Engineering a nanobody against a Shewanella antitoxin

The target was an Xre family transcriptional repressor, the antidote of a Shewanella toxin-antitoxin system.

Target sequence: MVSSNVATDSIETKGRGGRKKISVNRKPLTLKDREDLVFAATLDLFSGKKTQGQVLKWLRVELLSLSQDQYAKMVGVSRKALSDIESDKGKNGVELINRVFSGVGFRIALMPKDCVVLKMAVEAI

Starting nanobody, numbered sequentially along the chain: QVQLQESGGGLVQPGGSLRLSCAASGSISPVFEEGWYRQVPGKERELVATIYFNDITYFADSARGRFTISRGNAKNTVYLQMNNLKPEDTAVYYCWSLYFNLGFVETWGQGTQVTVSS

Structure prediction before any mutation:
Amino acid sequence: MVSSNVATDSIETKGRGGRKKISVNRKPLTLKDREDLVFAATLDLFSGKKTQGQVLKWLRVELLSLSQDQYAKMVGVSRKALSDIESDKGKNGVELINRVFSGVGFRIALMPKDCVVLKMAVEAI
Amino acid sequence: QVQLQESGGGLVQPGGSLRLSCAASGSISPVFEEGWYRQVPGKERELVATIYFNDITYFADSARGRFTISRGNAKNTVYLQMNNLKPEDTAVYYCWSLYFNLGFVETWGQGTQVTVSS
Repeated sequence: MVSSNVATDSIETKGRGGRKKISVNRKPLTLKDREDLVFAATLDLFSGKKTQGQVLKWLRVELLSLSQDQYAKMVGVSRKALSDIESDKGKNGVELINRVFSGVGFRIALMPKDCVVLKMAVEAI
Repeated sequence: QVQLQESGGGLVQPGGSLRLSCAASGSISPVFEEGWYRQVPGKERELVATIYFNDITYFADSARGRFTISRGNAKNTVYLQMNNLKPEDTAVYYCWSLYFNLGFVETWGQGTQVTVSS
């Protein structure tokens, strides 16, 4: 039967001016690469360079290489809810945000505002 | 924690085929990738093939065109179909899984020997 078409047909490239398409023969990121991407996203959040929605989208694409439909299915939310969160739209409760961000390794938690206290806490663990 | 068990290794002549199976058990957070590495004695493990959550695949150059990777019907099994085997494919093949649980976690199987010789 038609044998090799899946491997060939599975390779997709980014459309012009649009959302990046998923490449099926892209070498997997190393564990270090994944950690580096999450760290960069954390710095962007802390510095304000990216919103929560921008970080979520960036990690969905760069860390996981998933479409909105695929990511929404993975974390158990609607594509619309995901799209709204990525666009920084709407009122989203803590439970929904935590569910959506669980796929990229973030959750909402209380954090001390005092930088000295935060640094001490991080160093103690 | 995920536990992985390989099967399907053995002795085969050059040009022959083998299918490796990897059965996963245990509680699982979302699994991002599953796949196969191999190791020749005295060398580091090298990546052979992976399959992502969305069924997109990756193959090392040495495996591309000869191997395929797929999931079983129950989704707790991953297969590596190896065709047109060569002596340089002789190695211990390890099943591998990457999932998220308070950070990215790797899990490895015990390994299965594949020997390709006349």

Every structure and binding outcome described here came from computation rather than experiment.

The first variant combined Phe32Ile, Phe53Leu, Ile56Leu and Phe104Glu, and its predicted binding fell below that of the parent, the best design so far. Neither it nor the starting nanobody could be placed reliably on the target, so contacts could not explain the loss.

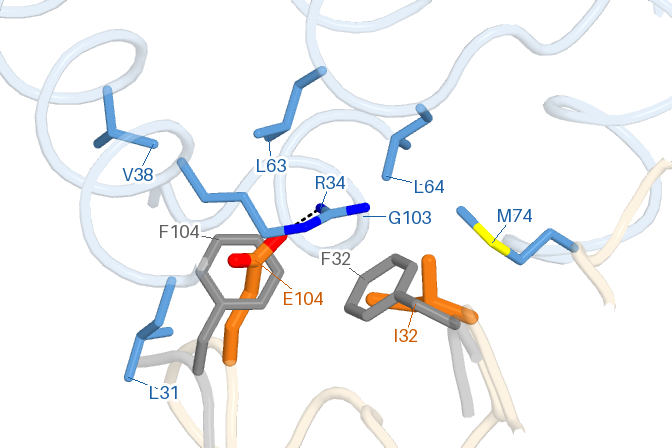
Phe104Glu and Phe32Ile, with old side chains in gray, new ones in orange, and target residues including Arg34 and Leu64 in blue. The close-ups each come from a single predicted structure, whose polar contacts are dashed; the discussion ignores those that don't recur across predictions.

For Phe32Asn with Leu98Phe, the prediction was essentially unchanged binding. The edits removed an aromatic ring from CDR1, the first binding loop, and added one to CDR3. The binding orientation remained uncertain, and the parent was kept.

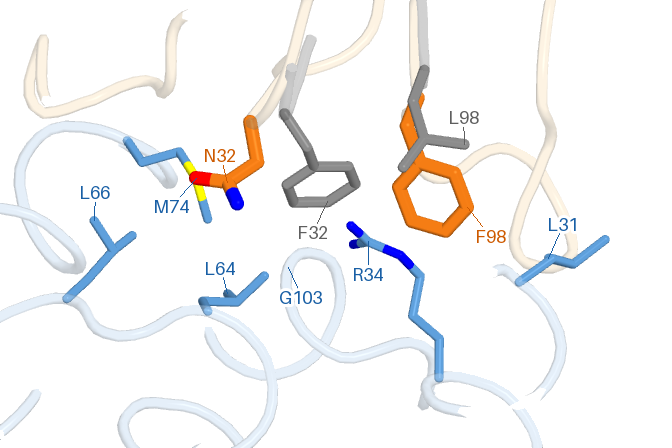
Phe32Asn and Leu98Phe, with target residues including Leu31, Arg34 and Leu64.

When Glu33Leu, Asn54Ser, Tyr58Ala and Phe59Lys were made together, computed binding worsened. The binder gave up an acid and two aromatic rings, but without a dependable model of the complex, the loss could not be traced to any of them.

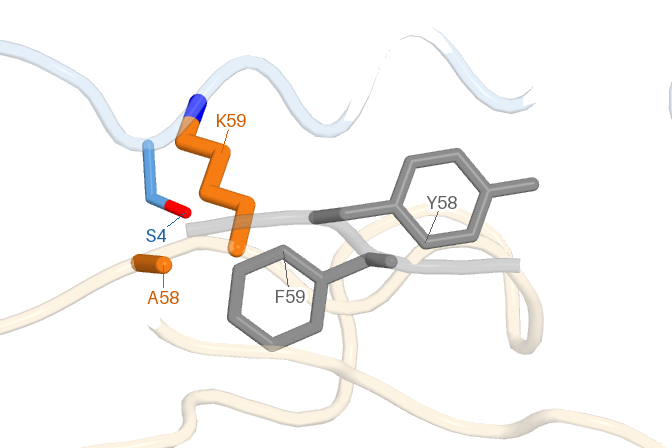
Tyr58Ala and Phe59Lys with target Ser4, the old binder laid onto the new pose.

Phe32Trp, Thr57Asn, Phe100Asn and Phe104Met produced a predicted regression from the parent. CDR1 gained a larger ring while CDR3 lost aromatic surface. Again, the structure was too uncertain to supply a reason.

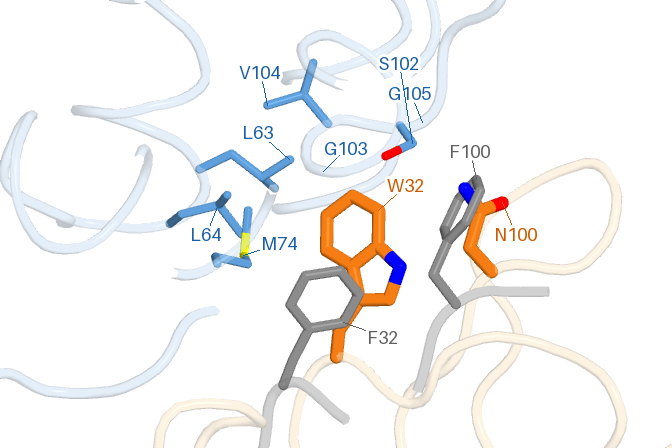
Phe32Trp and Phe100Asn, with target residues including Leu63, Leu64 and Val104.

The result for Phe32Ser, Tyr52Lys, Ile56Leu and Tyr58Leu was poorer predicted binding. Three aromatic side chains were replaced at once, and no settled binding mode emerged to show which edit mattered.

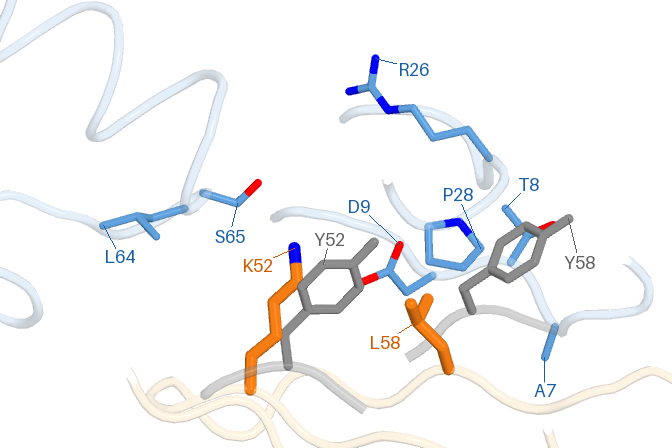
Tyr58Leu and Tyr52Lys, with target residues including Arg26, Pro28 and Ser65.

With Leu98Glu alone, modelled binding weakened. An acid is costly to bury, so CDR3 position 98 may have needed a hydrophobic side chain, although there were no trustworthy contacts to confirm this. The starting nanobody remained the parent.

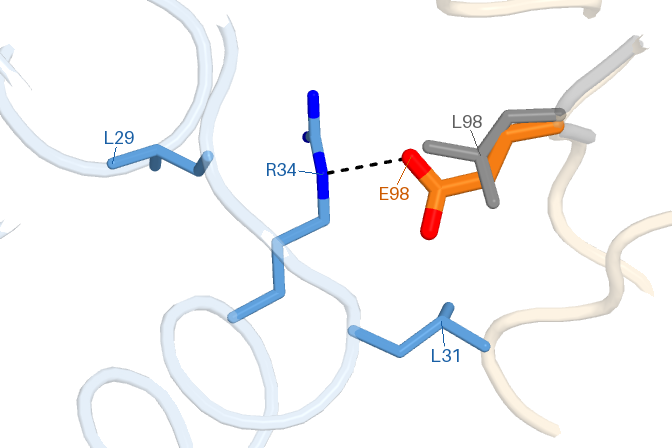
Leu98Glu, with target Leu29, Leu31 and Arg34.

Phe32Asn, Asn54Ser and Phe104Pro gave a predicted improvement, and this variant became the parent. The binder now had a well-defined position. Its Pro104, in CDR3, rested against Leu31, Arg34 and Glu35 on a target helix, its Asn32 met target Leu64, and its Ser54 grazed target Leu66 and Gln70.

Proline restricts the backbone and may have shaped CDR3 to fit the helix. The other two edits had appeared earlier without benefit, but in different company, so proline could not be given sole credit.

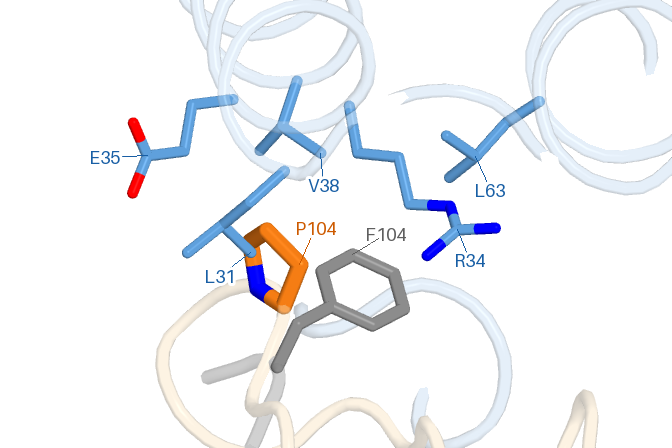
Phe104Pro, with target residues including Leu31, Arg34 and Glu35.

For Glu33Gln, Leu102Gln and Glu106Asp, the prediction was much poorer binding. In the parent, Glu33 formed a salt bridge with target Arg34, Glu106 lay against target Leu31, and Leu102 only brushed target Arg107. The variant no longer had a reliable orientation. Glutamine resembles glutamate in shape but lacks its charge, making loss of the salt bridge a plausible cause.

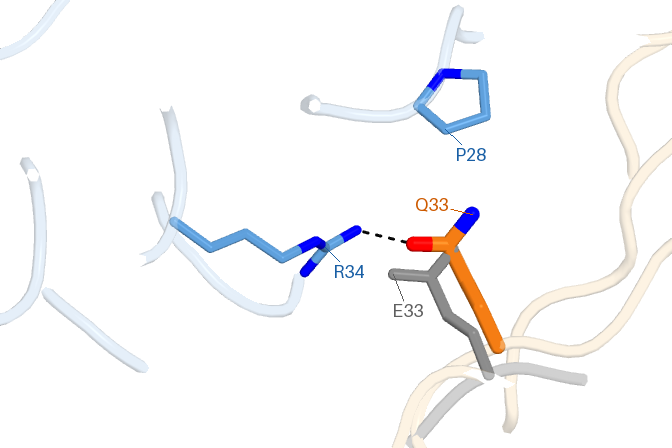
Glu33Gln, with target Pro28 and Arg34.

When Asn32Asp, Glu33Leu and Leu98Tyr were combined, computed binding fell sharply, and the binder's placement again became uncertain. The edits removed the acid paired with target Arg34, added a hydroxyl where binder Leu98 had touched that arginine, and put a charge where Asn32 had met the nonpolar target Leu64. Any of these could have contributed.

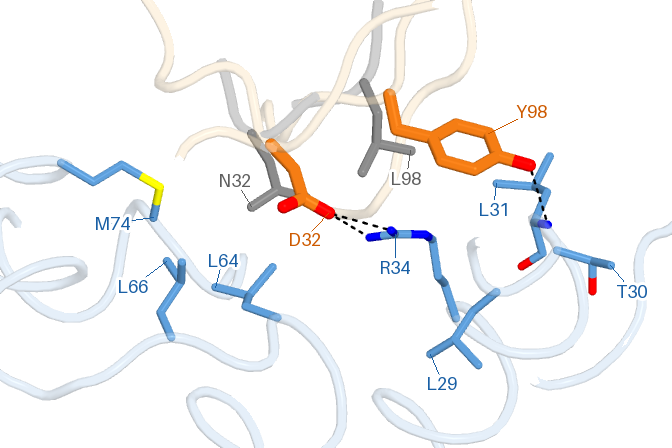
Asn32Asp and Leu98Tyr, with target residues including Leu31, Arg34 and Leu64.

Pro30Ser, Tyr52Lys, Leu98Phe and Leu102Gly brought a large predicted improvement, and all four were carried forward. The binder shifted on the target. Its Phe98 reached target Leu63 as well as Arg34, its Phe100 and Pro104 gained target Val38, and its Phe53 moved from target Lys73 to Leu66. Binder Gly102 made only glancing contact with target Gly105.

There were apparent costs too. Binder position 30 lost target Met74, and Pro104 left target Leu31. Tyr52 had touched target Arg26 and Pro28 and hydrogen-bonded to the Arg26 backbone, whereas Lys52 lay against target Ser65, close to the like charge of Arg34. Better hydrophobic packing may have outweighed these costs, but no edit was isolated.

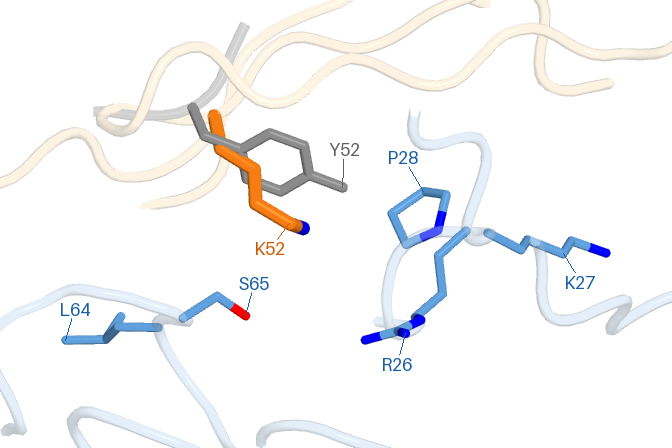
Tyr52Lys, with target residues including Arg26, Pro28 and Ser65.

The result for Asn32Glu, Tyr58Arg, Phe98Tyr and Pro104Phe was far weaker predicted binding, with no dependable complex. All four sites had been in the interface. Binder Tyr58 had lain along the target loop from Asn25 to Pro28, where an arginine might be repelled by Arg26 and Lys27. Phenylalanine may also have been too bulky for proline's place against target Arg34, Glu35 and Val38.

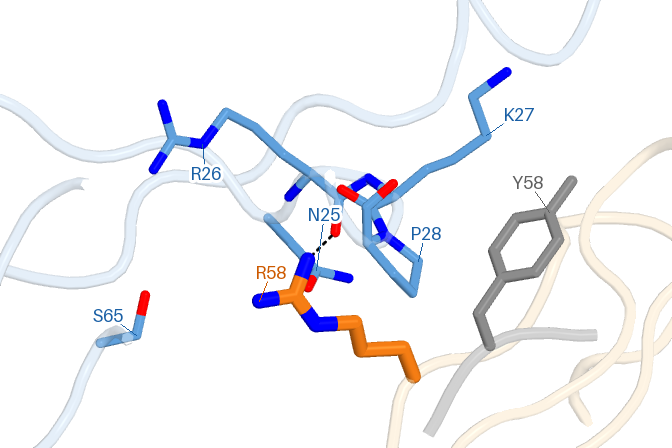
Tyr58Arg, with target Asn25, Arg26, Lys27, Pro28 and Ser65.

With Asn32Leu, Glu34Met and Asp55Gly, modelled binding worsened. Binder Leu32 touched target Leu66 as well as Leu64, while binder positions 34 and 55 made no lasting contact before or after. Elsewhere, Phe53 lost target Met74, and Phe98 exchanged target Leu63 for Leu64. These mixed changes did not clearly explain the decline.

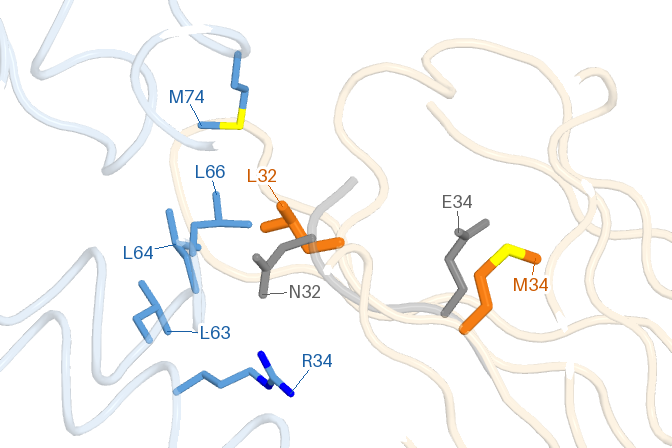
Asn32Leu and Glu34Met, with target residues including Leu63, Leu64 and Leu66.

Ser54Val, Phe59Tyr and Gly102Leu produced a large predicted regression. Binder position 59 kept its backbone hydrogen bond to target Asn25, and position 102 still only skimmed target Gly105. Val54 settled against target Gln70 and framework Leu47 gained target Lys27, but Lys52 and Phe53 lost their packing against target Ser65 and Leu66, respectively. The branched valine may have crowded CDR2 away from that target loop.

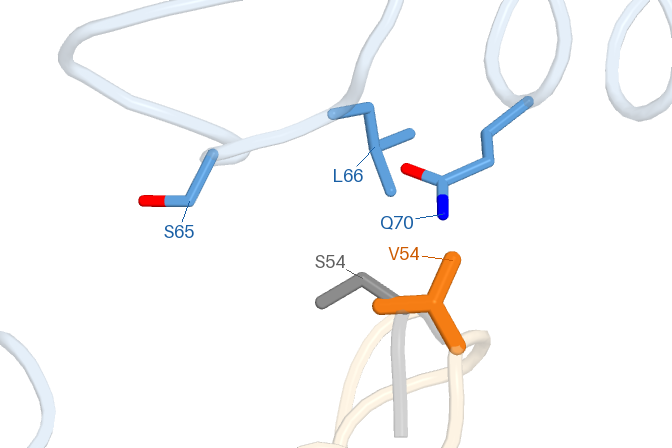
Ser54Val, with target Ser65, Leu66 and Gln70.

For Ser54Tyr, Phe98Tyr, Phe100Ile and Val105Ser, the prediction was much poorer binding. The binder shifted, with Tyr54 reaching target Lys73 and Ser105 staying at the fringe of target Leu31. Tyr98 lost target Leu63, and Ile100 kept only target Val104 from the broad patch that phenylalanine had covered.

Binder Lys52 gained a hydrogen bond to the target Leu64 backbone but left Ser65, and Phe53 lost target Met74. Bulk at position 54 or the hydroxyl at position 98 could have disturbed the fit.

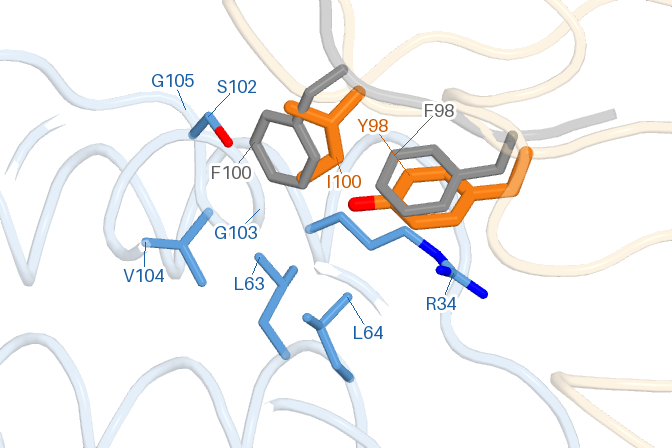
Phe100Ile and Phe98Tyr, with target residues including Arg34, Leu63 and Val104.

When Phe100Val was made alone, computed binding improved, giving a new parent. Phenylalanine had touched target Val38, Leu63, Gly103, Val104 and Gly105, whereas valine met only Gly103 and Val104. Binder Phe53 also lost target Met74. However, binder Asn32 gained a hydrogen bond to the backbone of target Leu64, and Phe98 now packed against that leucine too. The smaller side chain probably let its neighbors seat better, showing that a residue with many contacts need not be the best choice.

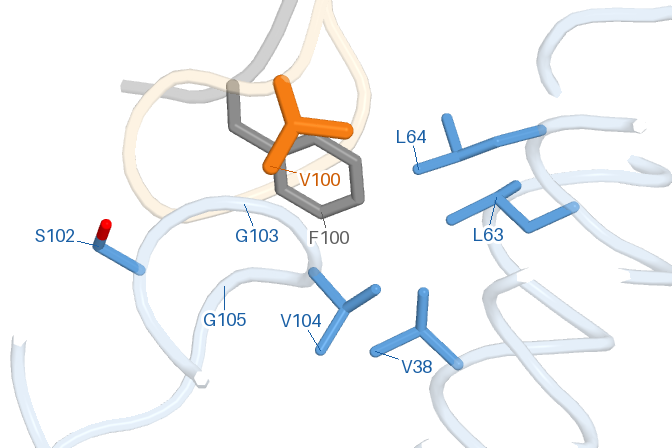
Phe100Val, with target residues including Val38, Leu63, Gly103 and Val104.

Phe53Leu with Val105Arg gave a predicted improvement on the parent, and both edits were kept. Leu53 retained target Leu66 but released Gln70, and neighboring Ser54 gained a hydrogen bond to the target Ser65 backbone. The binder's framework Arg64 reached target Asn25, while Val100 lost target Gly103.

Arg105, like the valine before it, scarcely reached target Leu31. The contacts therefore suggested a better fit of CDR2, although a contribution from the arginine could not be excluded.

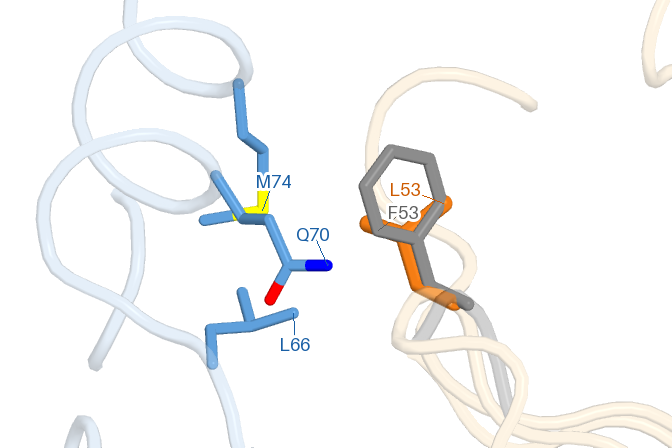
Phe53Leu, with target Leu66, Gln70 and Met74.

The result for Thr50Tyr, Leu53Trp and Phe98Tyr was far weaker predicted binding, despite several new contacts. Where Thr50 had only brushed target Pro28, Tyr50 lay against Lys27 and Pro28 and hydrogen-bonded to the Arg26 backbone. Trp53 added target Gln70, and Lys52 hydrogen-bonded to target Ser65 and was no longer close to Arg34.

Against this, Tyr98 lost target Leu63, Tyr58 lost target Pro28, and Ser54 lost its hydrogen bond. The existing contacts seem to have been worth more than their replacements.

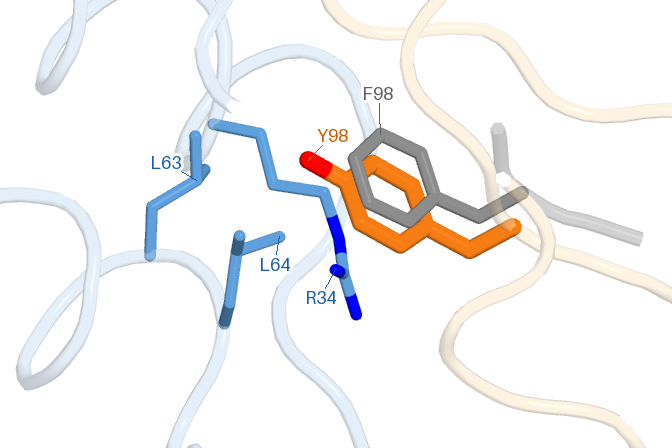
Phe98Tyr, with target Arg34, Leu63 and Leu64.

With Ile56Tyr, Tyr58Phe and Phe98Tyr, modelled binding dropped steeply. Phe58 preserved the packing along target Asn25 to Pro28, and binder position 56 merely traded a faint contact with target Ser65 for one with Val24. Tyr98, however, lost target Leu63 and Leu64, while Lys52 and Ser54 lost their packing and hydrogen bond, respectively, to target Ser65. A hydroxyl poorly suited to the leucine patch was the likeliest explanation, though it was not tested alone.

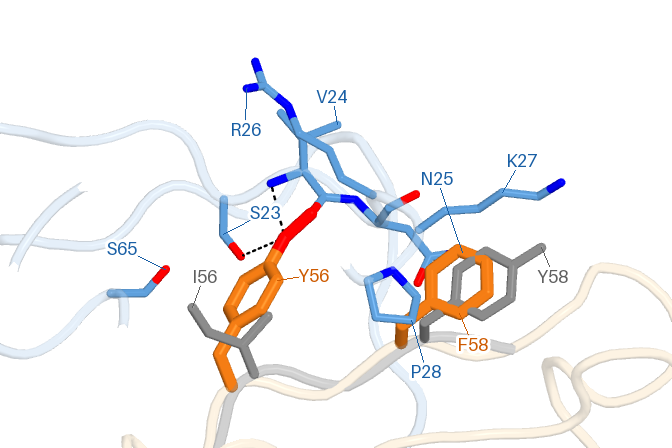
Tyr58Phe and Ile56Tyr, with target residues including Val24, Asn25, Pro28 and Ser65.

The best design overall was thus the variant that introduced Phe53Leu and Val105Arg. It also carried Pro30Ser, Phe32Asn, Tyr52Lys, Asn54Ser, Leu98Phe, Phe100Val, Leu102Gly and Phe104Pro. Its interface was confidently modelled, and it was predicted to bind far better than the starting nanobody.

Its sequence was: QVQLQESGGGLVQPGGSLRLSCAASGSISSVNEEGWYRQVPGKERELVATIKLSDITYFADSARGRFTISRGNAKNTVYLQMNNLKPEDTAVYYCWSFYVNGGPRETWGQGTQVTVSS

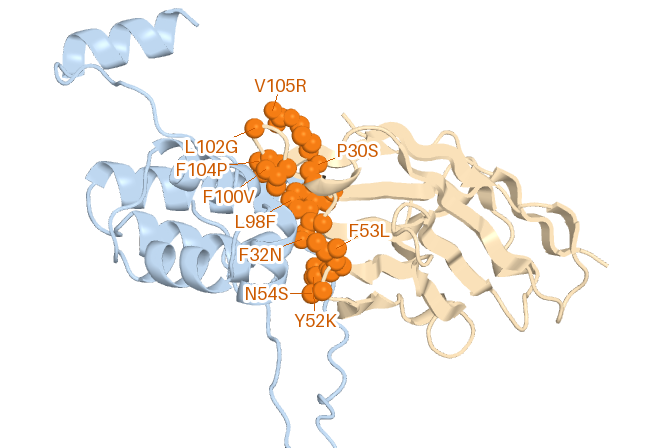
The whole complex, with the target in pale blue, the binder in pale orange, and side chains that differ from the start as orange spheres.

Against this target, the predictions favored nonpolar CDR3 side chains of well-matched size: Phe98 against target Arg34, Leu63 and Leu64, a compact Val100 against target Val104, and Pro104 against the helix bearing target Arg34, Glu35 and Val38. In CDR1, they favored an acid at position 33 to pair with target Arg34, and Asn32 to hydrogen-bond to the target Leu64 backbone. In CDR2, they favored Leu53 against target Leu66, a small polar Ser54 beside target Ser65, and an aromatic Tyr58 along target Asn25 to Pro28, supported by the backbone of binder Phe59.

The predictions disfavored variants that removed the binder's Glu33 charge, replaced Ser54 with valine or tyrosine, or placed glutamate or tyrosine at position 98. Tyrosine there accompanied a large loss every time, though always alongside other edits. Only the preference for valine over phenylalanine at position 100 and the penalty for glutamate at position 98 came from single edits, so the other preferences remained inferences from combined edits and modelled contacts.